User: The target is a hemerythrin domain-containing protein from Bacillaceae: MRDSLKYFWEKDGNQHFRDEEEILLPVYAKYQSSEQPEIAEMLLEHVTIRSYVQQIITSDENSVSLMNRLGQLLDSHIRKEERIIFPMIEDELPEKELQKLKPYLHVDEIPPQK
The starting binder is a nanobody: QVQLVESGGGLVQAGGSLRLSCGASGTNLTIYRMGWYRQASGKQRELVASITIDGSTLYADSVKGRFTISRDNAKNTVYLQMNSLKPEDTAVYYCKAQIIRDGDYYPYWGQGTQVTVSS

Predicted structure:
């Protein structure tokens, strides 16, 4: 369980957050305010998620409670991005920027794991 | 059916003022985040000002101190007071209402009103 979280984070999760923070949002901020509540909430959730991941990976003990809180936060965060943040960005940015940003405006599908 | 209608655009001399209005039918604007956007000829649409449900405002740097967004809930109307107008403010101005409902983003755009500032 801890090893699966570390693998996920190192392969996908951290890079996804970095792409949003370093590529997507800086371009968005050229045209719109990054102080909008939805953007501010997204960035605060990035910090909280990183904190939970770090606590779980570096803990000597498995914490079922912390894993459950992380899972719930990740799920709600991904849904907020797909249903609110990305549609808002797509609605508010010019088409030429959207073409450049297209790889960053969705969450890649993760196949089911057995 | 949310429909937004902008009014108050026109031709004005540099240094002048205009007040844009955005009215709605089919909904009560008090539950929406409202915004004014503009698109100059040959340029991309940009945010000018927005106002949240609780009255917090944001402004583009280019209009801070000159433009004021406000809402009048009794008239179901949002305003953009534009003072000290410059030729660079020439654009089509759009009203936008946006809401998060059941976890989804719903934007509604007006048709736009032309503002032309002559030098």
């Amino acid at each position: 369980m801890r090893d699966s979280l570390k693998y996920f984070w190192e392969k996908d999760g951290n890079q996804h957050f970095r792409d949003e923070e370093e590529i997507l949002l800086p371009v968005y901020a050229k045209y719109q305010s990054s102080e909008q509540p939805e953007i501010a909430e997204m960035l605060l959730e990035h910090v909280t998620i990183r904190s939970y991941v770090q606590q779980i990976i570096t803990s000597d003990e498995n914490s079922v409670s912390l894993m459950n809180r992380l899972g719930q936060l990740l799920d709600s965060h991904i849904r907020k991005e797909e249903r609110i943040i990305f549609p808002m960005i797509e609605d508010e940015l010019p088409e030429k920027e959207l073409q450049k940003l297209k790889p960053y405006l969705h969450v890649d599908e993760i196949p089911p794991q057995k | 059916q949310v429909q937004l209608v902008e009014s108050g655009g026109g031709l004005v001399q540099a240094g002048g003022s205009l007040r844009l209005s955005c009215g709605a039918s089919g909904t009560n604007l008090t539950i929406y985040r409202m915004g004014w956007y503009r698109q100059a000829s040959g340029k991309q649409r940009e945010l000018v000002a927005s106002i949240t449900i609780d009255g917090s405002t944001l402004y583009a740097d280019s209009v801070k101190g000159r433009f004021t967004i406000s809402r009048d809930n009794a008239k179901n109307t949002v305003y953009l007071q534009m003072n000290s107008l410059k030729p660079e403010d020439t654009a089509v101005y759009y009203c936008k209402a946006q809401i998060i409902r059941d976890g989804d983003y719903y934007p509604y755009w007006g048709q736009g009103t032309q503002v032309t500032v002559s030098s």
How does it sit?

Reply: Its CDR3 loop lies against the target's helical stretch from Arg83 to Glu92, while CDR1 reaches target Gln36 and Glu38. Framework residues add contacts, including hydrogen bonds to target Tyr31, Asp91 and Glu92. All structures and binding effects here are computed by a prediction model, not measured. Numbering is sequential along each chain, not an antibody scheme.

User: Every substitution is in the nanobody, and the baseline is the best design so far. The first trial changes proline 107 to aspartate in CDR3, where proline rests against target Asp91. Is that neutral for binding?

Reply: No, it's predicted to be highly detrimental. No reliable binding pose emerges, probably because two negative charges would face each other.

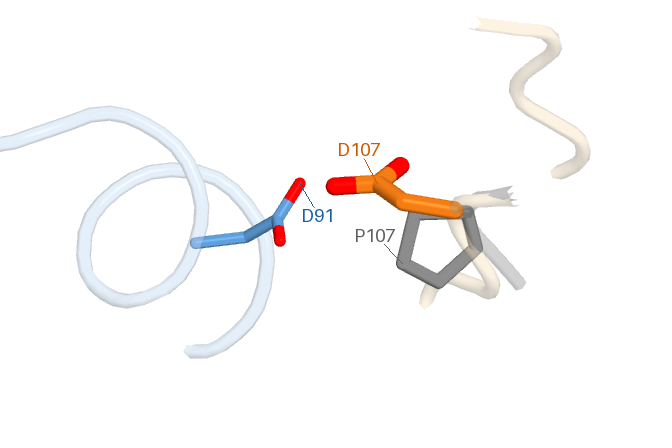
Proline 107 to aspartate, overlaid on the earlier pose near target Asp91, with the old side chain gray, the new orange and target residues blue. Dashes in these pictures mark polar contacts in a single prediction; a bond that most other predictions lack is treated as absent in the text.

User: CDR3's Tyr105 lies against target Ile84, Pro87, Met88 and Asp91, and hydrogen-bonds to Asp91 and, backbone to backbone, Arg83. Is tyrosine 105 to lysine an upgrade?

Reply: No, it's a large predicted downgrade. The placement becomes uncertain. A flexible, charged chain presumably cannot replace a ring on this mostly nonpolar patch.

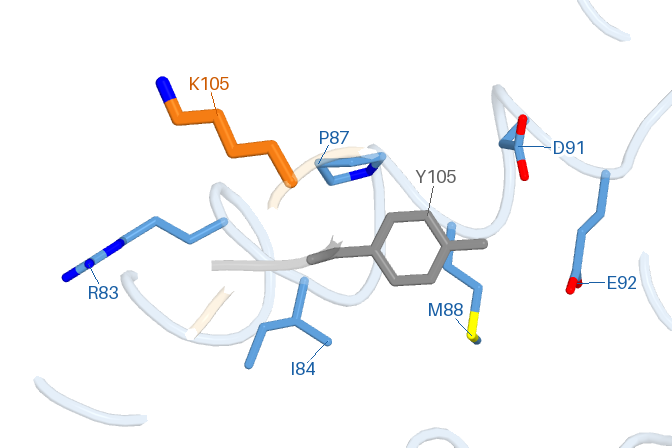
Tyrosine 105 to lysine, overlaid on the earlier pose near target Ile84, Pro87, Met88 and Asp91.

User: Does pairing leucine 58 to asparagine with proline 107 to arginine improve recognition? Leu58, in CDR2, grazes target Ser33 and Glu35; Pro107 meets target Asp91.

Reply: No, predicted recognition is essentially unaffected. Asn58 brushes Ser33 and Arg107 forms a salt bridge with Asp91. Losing framework hydrogen bonds to target Tyr31, Asp91 and Glu92 may offset that gain.

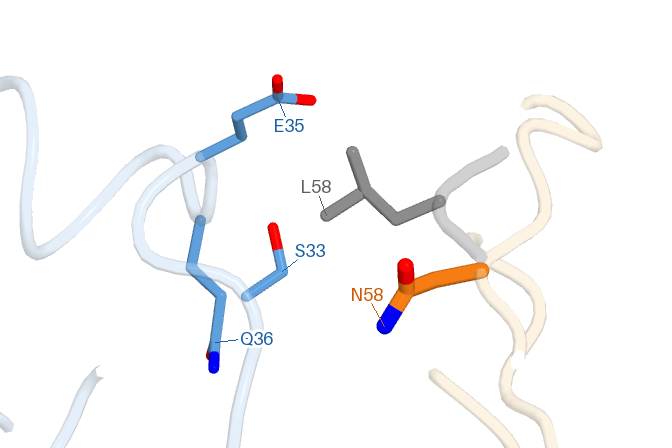
Leucine 58 to asparagine near target Ser33, Glu35 and Gln36.

User: Is tyrosine 105 to phenylalanine neutral? It keeps the ring that covers target Ile84, Pro87 and Met88.

Reply: No, it's computed to be severely detrimental, with no dependable pose. Only the hydroxyl is removed, suggesting that its hydrogen bond to target Asp91 matters greatly.

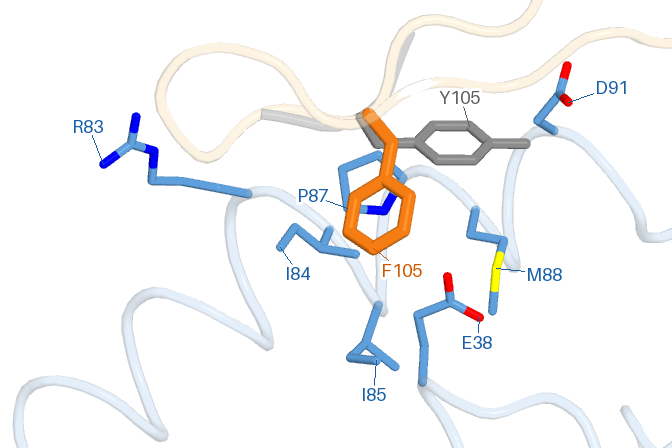
Tyrosine 105 to phenylalanine, overlaid on the earlier pose near target Ile84, Pro87, Met88 and Asp91.

User: CDR3's Gly103 only skims target Arg83 and Ile84. Is glycine 103 to isoleucine an upgrade?

Reply: No, expect a steep downgrade. The model finds no convincing complex. The loop may need glycine's small size or its backbone freedom.

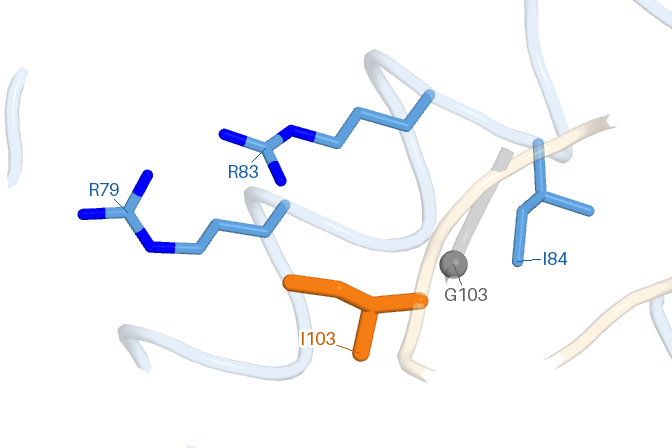
Glycine 103 to isoleucine near target Arg79, Arg83 and Ile84.

User: Does isoleucine 100 to valine improve recognition? This CDR3 residue nestles against target Glu38 and Ile84.

Reply: No, modelled recognition stays about level. Valine keeps Ile84 but loses Glu38, and binder Leu47 loses its backbone bond to target Tyr31. A shorter nonpolar group apparently suffices.

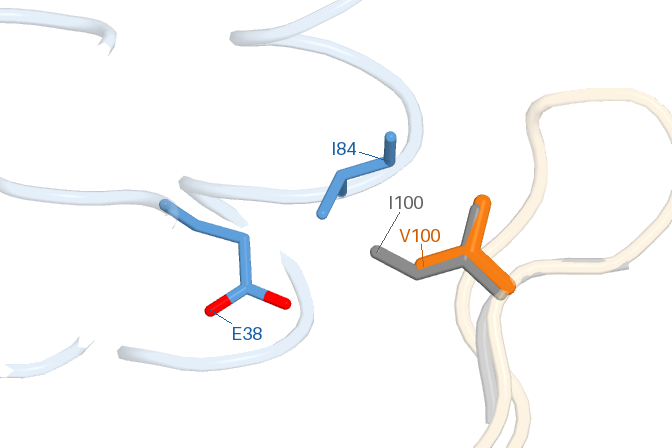
Isoleucine 100 to valine near target Glu38 and Ile84.

User: Is glutamine 98 to histidine with proline 107 to arginine neutral? CDR3's Gln98 lightly touches target Gln36, Met88 and Glu92, and Pro107 sits on target Asp91.

Reply: No, the pair is predicted to be detrimental. His98 keeps those light contacts, Arg107 bridges to Asp91, and binder Gln44 and Leu58 gain packing. The same three framework hydrogen bonds disappear as in the earlier arginine pair, but the contacts don't explain why this pair fares worse.

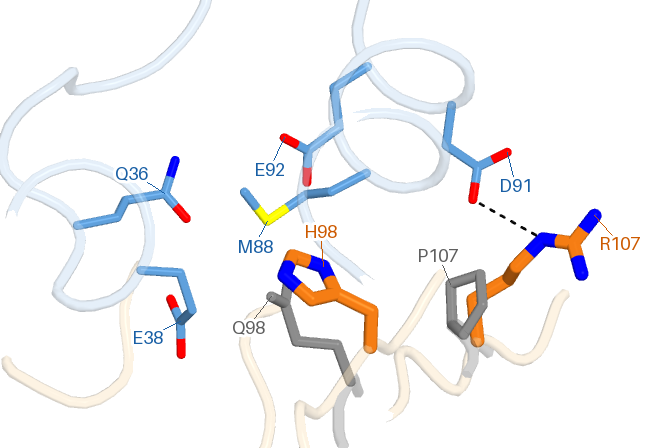
Glutamine 98 to histidine and proline 107 to arginine near target Gln36, Met88, Asp91 and Glu92.

User: Thr52 in CDR2 has no consistent target contact. Is threonine 52 to leucine an upgrade?

Reply: No, it's a sideways move in the predictions. Leucine reaches target Pro37, but this nonpolar contact seems too peripheral to matter.

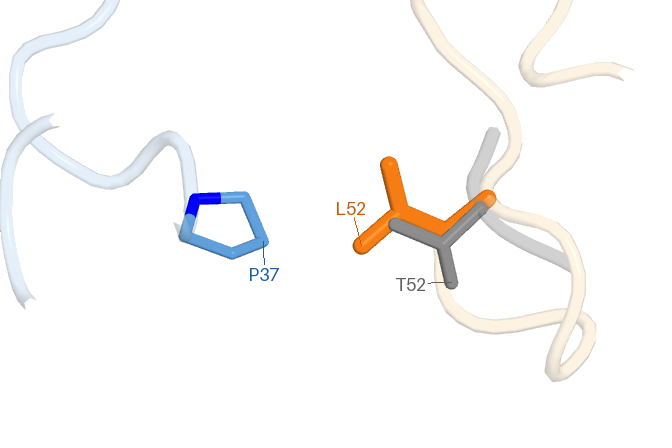
Threonine 52 to leucine near target Pro37.

User: CDR1's Arg33 hydrogen-bonds to target Gln36 and forms a salt bridge with target Glu38. Does arginine 33 to histidine improve recognition?

Reply: No, predicted recognition worsens. Histidine holds no lasting contact, probably because it is shorter and mostly uncharged.

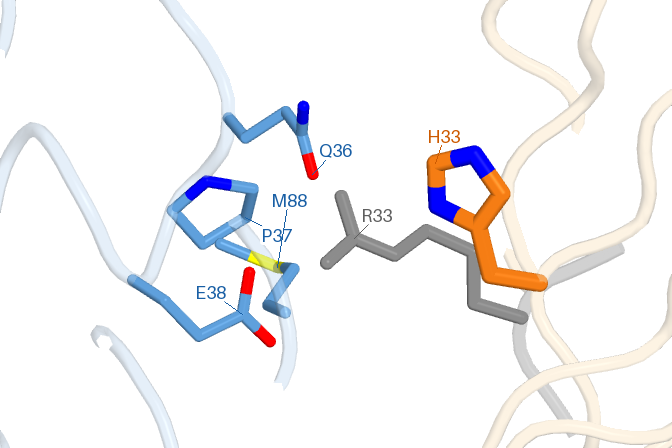
Arginine 33 to histidine near target Gln36, Pro37 and Glu38.

User: Back at Gly103, just beside target Arg83 and Ile84, is glycine 103 to phenylalanine neutral?

Reply: No, it's modelled as strongly detrimental. As with isoleucine, no trustworthy pose appears, which fits either crowding or a disturbed turn.

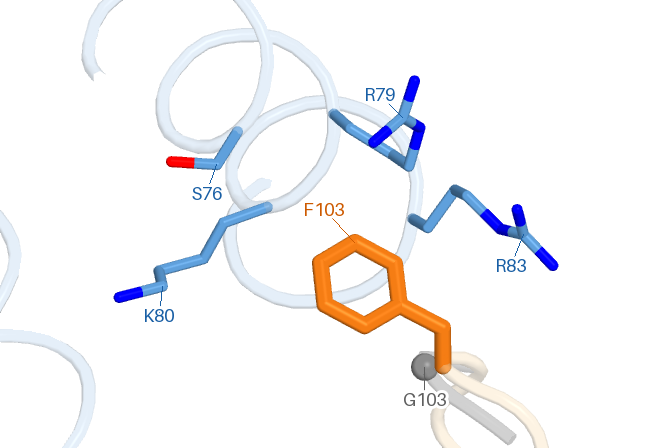
Glycine 103 to phenylalanine near target Arg79, Lys80 and Arg83.

User: Is lysine 96 to tyrosine with tyrosine 105 to isoleucine an upgrade? CDR3's Lys96 forms salt bridges with target Asp91 and Glu92, while Tyr105 covers the nonpolar patch.

Reply: No, it's a major computed downgrade, without a settled pose. Losing the positive charge, the tyrosine's contacts, or both could be responsible.

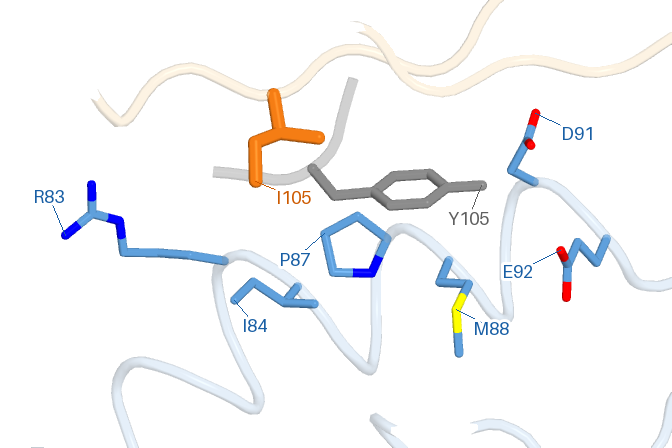
Tyrosine 105 to isoleucine, overlaid on the earlier pose near target Ile84, Pro87, Met88 and Asp91.

User: CDR3's Asp104 lies against target Arg83 in a salt bridge. Does aspartate 104 to tryptophan improve recognition?

Reply: Yes, predicted recognition improves, and this becomes the baseline. Tryptophan lies against Arg83 and the target's tail, Glu109 through Pro112, which binder Tyr106 also engages. The broad ring's packing seems to outweigh losing the salt bridge and backbone bonds from binder Leu47 and Asp102.

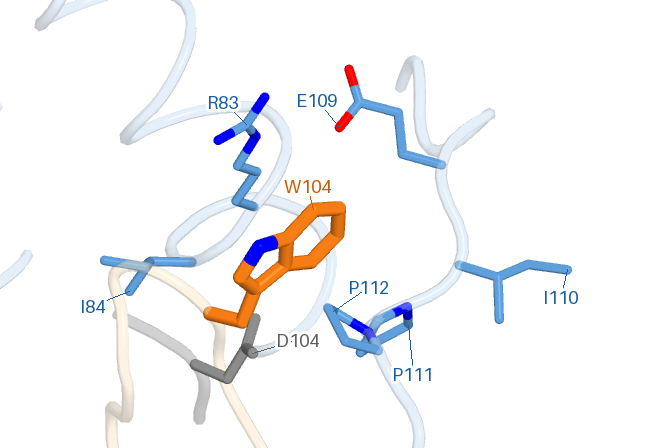
Aspartate 104 to tryptophan near target Arg83 and Glu109 through Pro112.

User: With Trp104 in place, is leucine 58 to glycine plus proline 107 to serine neutral? Leu58 now leans on target Ser33, and Pro107 on target Asp91.

Reply: No, it's predicted to be beneficial, so both join the baseline. Ser107 hydrogen-bonds to Asp91, though binder Trp109 stops packing there. Gly58 makes no stable contact, but binder Ser50 now meets Ser33 and bonds to its backbone. Either new bond could help, so neither substitution earns the credit alone.

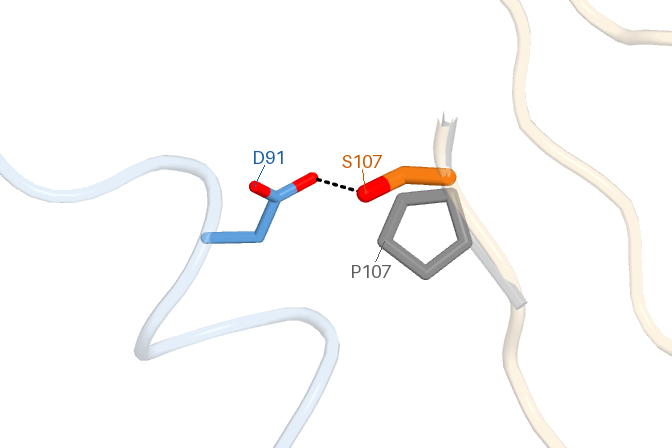
Proline 107 to serine near target Asp91.

User: Tyr105 and Ser107 both hydrogen-bond to target Asp91. Is tyrosine 105 to phenylalanine with serine 107 to arginine an upgrade?

Reply: No, it's a sharp predicted downgrade. Arg107 bridges to Asp91, but Phe105 loses its Asp91 hydrogen bond and target Ile84 contact, and binder Leu47 and Ser50 release target Ser33. Given phenylalanine's earlier result, a nearby salt bridge probably cannot replace the hydroxyl.

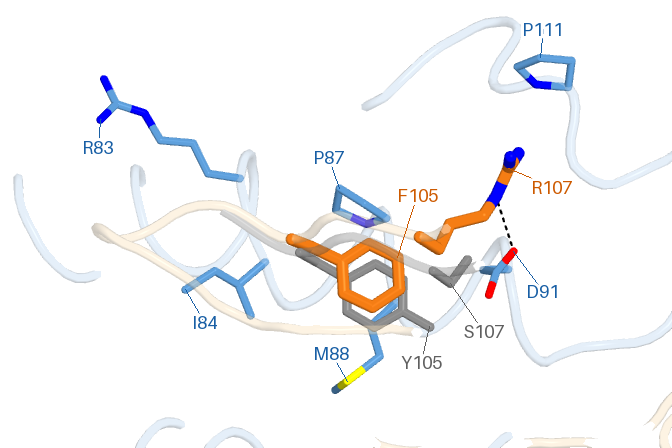
Tyrosine 105 to phenylalanine and serine 107 to arginine near target Pro87, Met88 and Asp91.

User: Does tyrosine 105 to asparagine improve recognition? A small polar group replaces the ring spanning target Ile84 to Asp91.

Reply: No, computed recognition worsens greatly. Asn105 keeps only the backbone bond to target Arg83, and the contacts with target Ser33 go too. Polarity without the ring's reach appears insufficient.

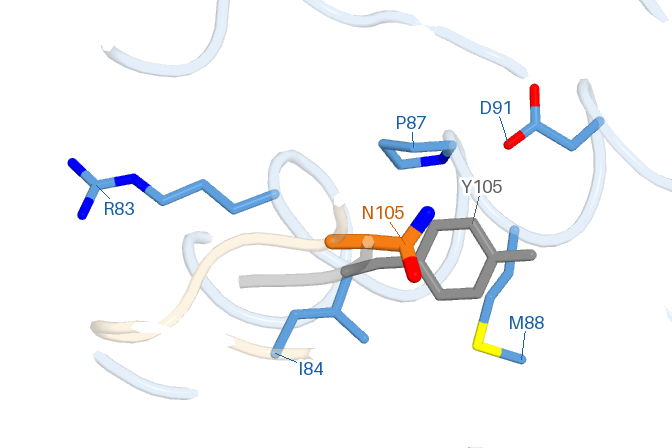
Tyrosine 105 to asparagine near target Arg83, Ile84, Pro87, Met88 and Asp91.

User: Is tyrosine 105 to arginine with serine 107 to glutamate neutral? Both replace hydrogen-bond partners of target Asp91.

Reply: No, it's expected to be very detrimental, and no credible pose results. Losing the ring and placing an acid beside Asp91 both echo earlier setbacks, though their effects can't be separated here.

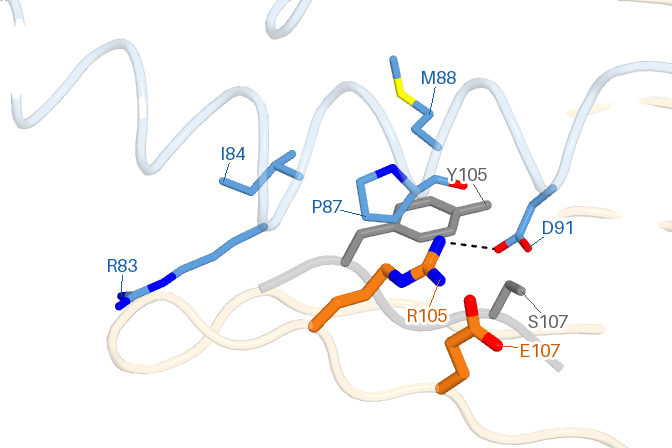
Tyrosine 105 to arginine and serine 107 to glutamate near target Pro87, Met88 and Asp91.

User: Gln98 now brushes target Ser33, Gln36, Met88 and Glu92. Is glutamine 98 to methionine an upgrade?

Reply: No, it's a predicted sideways move, so glutamine stays. Methionine only grazes Met88. Framework hydrogen bonds to target Asp91 and Glu92 return while those to target Gln36 and Ser33 vanish, perhaps an even trade.

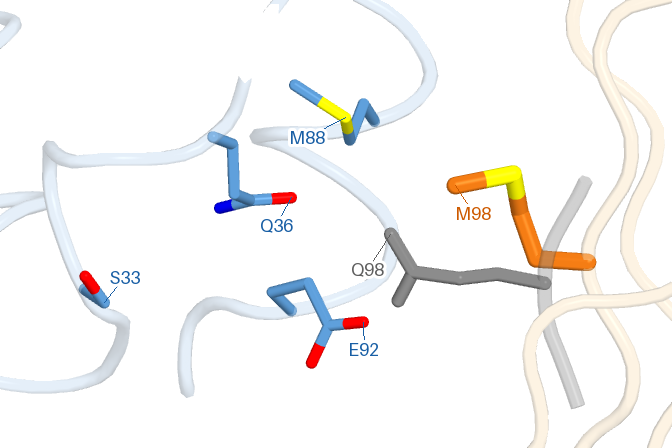
Glutamine 98 to methionine near target Ser33, Gln36, Met88 and Glu92.

User: In this baseline, Trp104's only steady partner is target Arg83. Does tryptophan 104 to aspartate improve recognition?

Reply: No, modelled recognition worsens. Aspartate touches Arg83 without regaining the salt bridge, and binder Ser50 stops packing against target Ser33. This suggests the ring helps even without lasting tail contacts.

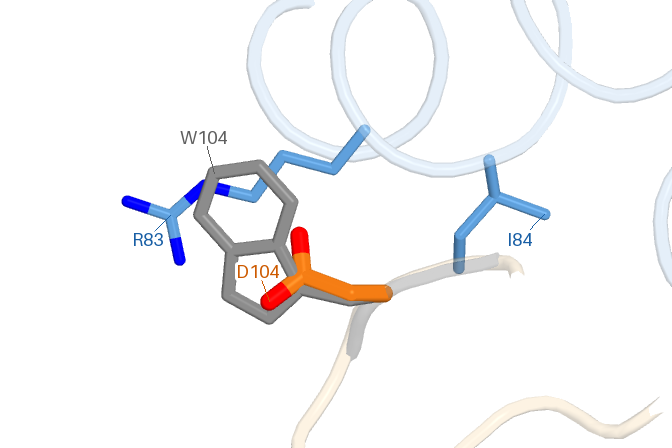
Tryptophan 104 to aspartate near target Arg83 and Ile84.

User: Is glycine 103 to proline neutral? Glycine still makes only glancing contact with target Arg83 and Ile84.

Reply: No, it's predicted to be deeply detrimental, leaving the pose unresolved. All three replacements add bulk and restrict the backbone, and either effect could disrupt the loop.

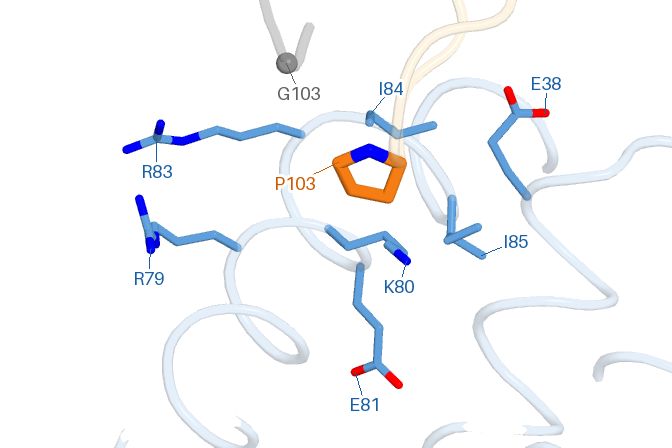
Glycine 103 to proline, overlaid on the earlier pose near target Arg83 and Ile84.

User: Which design comes out best overall?

Reply: The one carrying leucine 58 to glycine, aspartate 104 to tryptophan and proline 107 to serine. It is predicted to bind far better than the start, with a confidently modelled interface.
Its sequence is: QVQLVESGGGLVQAGGSLRLSCGASGTNLTIYRMGWYRQASGKQRELVASITIDGSTGYADSVKGRFTISRDNAKNTVYLQMNSLKPEDTAVYYCKAQIIRDGWYYSYWGQGTQVTVSS

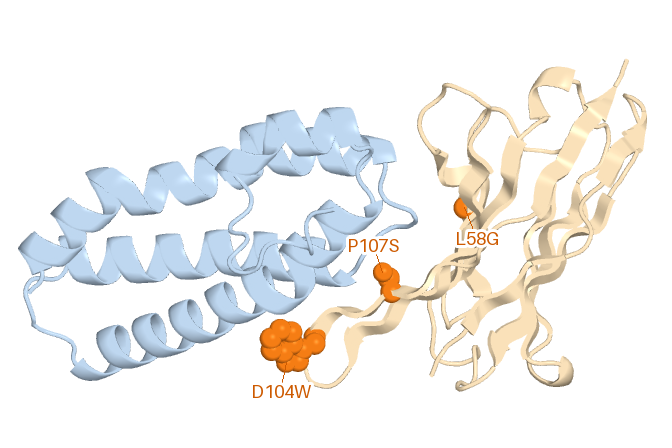
The whole final complex, with the target pale blue, the binder pale orange and side chains differing from the start as orange spheres.

User: What does this target want from a binder?

Reply: The predictions favor tyrosine at binder position 105, its ring covering target Ile84, Pro87 and Met88 and its hydroxyl meeting Asp91. Beside it, they favor glycine at 103 and tryptophan at 104, against target Arg83.

The target's acids suit positive charges and hydrogen-bond donors: binder Arg33 for Glu38, and binder Lys96, Ser107 and Trp109 for Asp91, with Lys96 also reaching Glu92. Ser107 is supported only together with Gly58, a pairing that brings binder Ser50 against target Ser33. Position 100 accepts isoleucine or valine against target Ile84, while leucine at 52 and methionine at 98 add little.

The predictions argue against replacing Tyr105, even with phenylalanine, putting a side chain at 103, trading Arg33 for histidine, or placing an acid at 107 opposite the target's Asp91.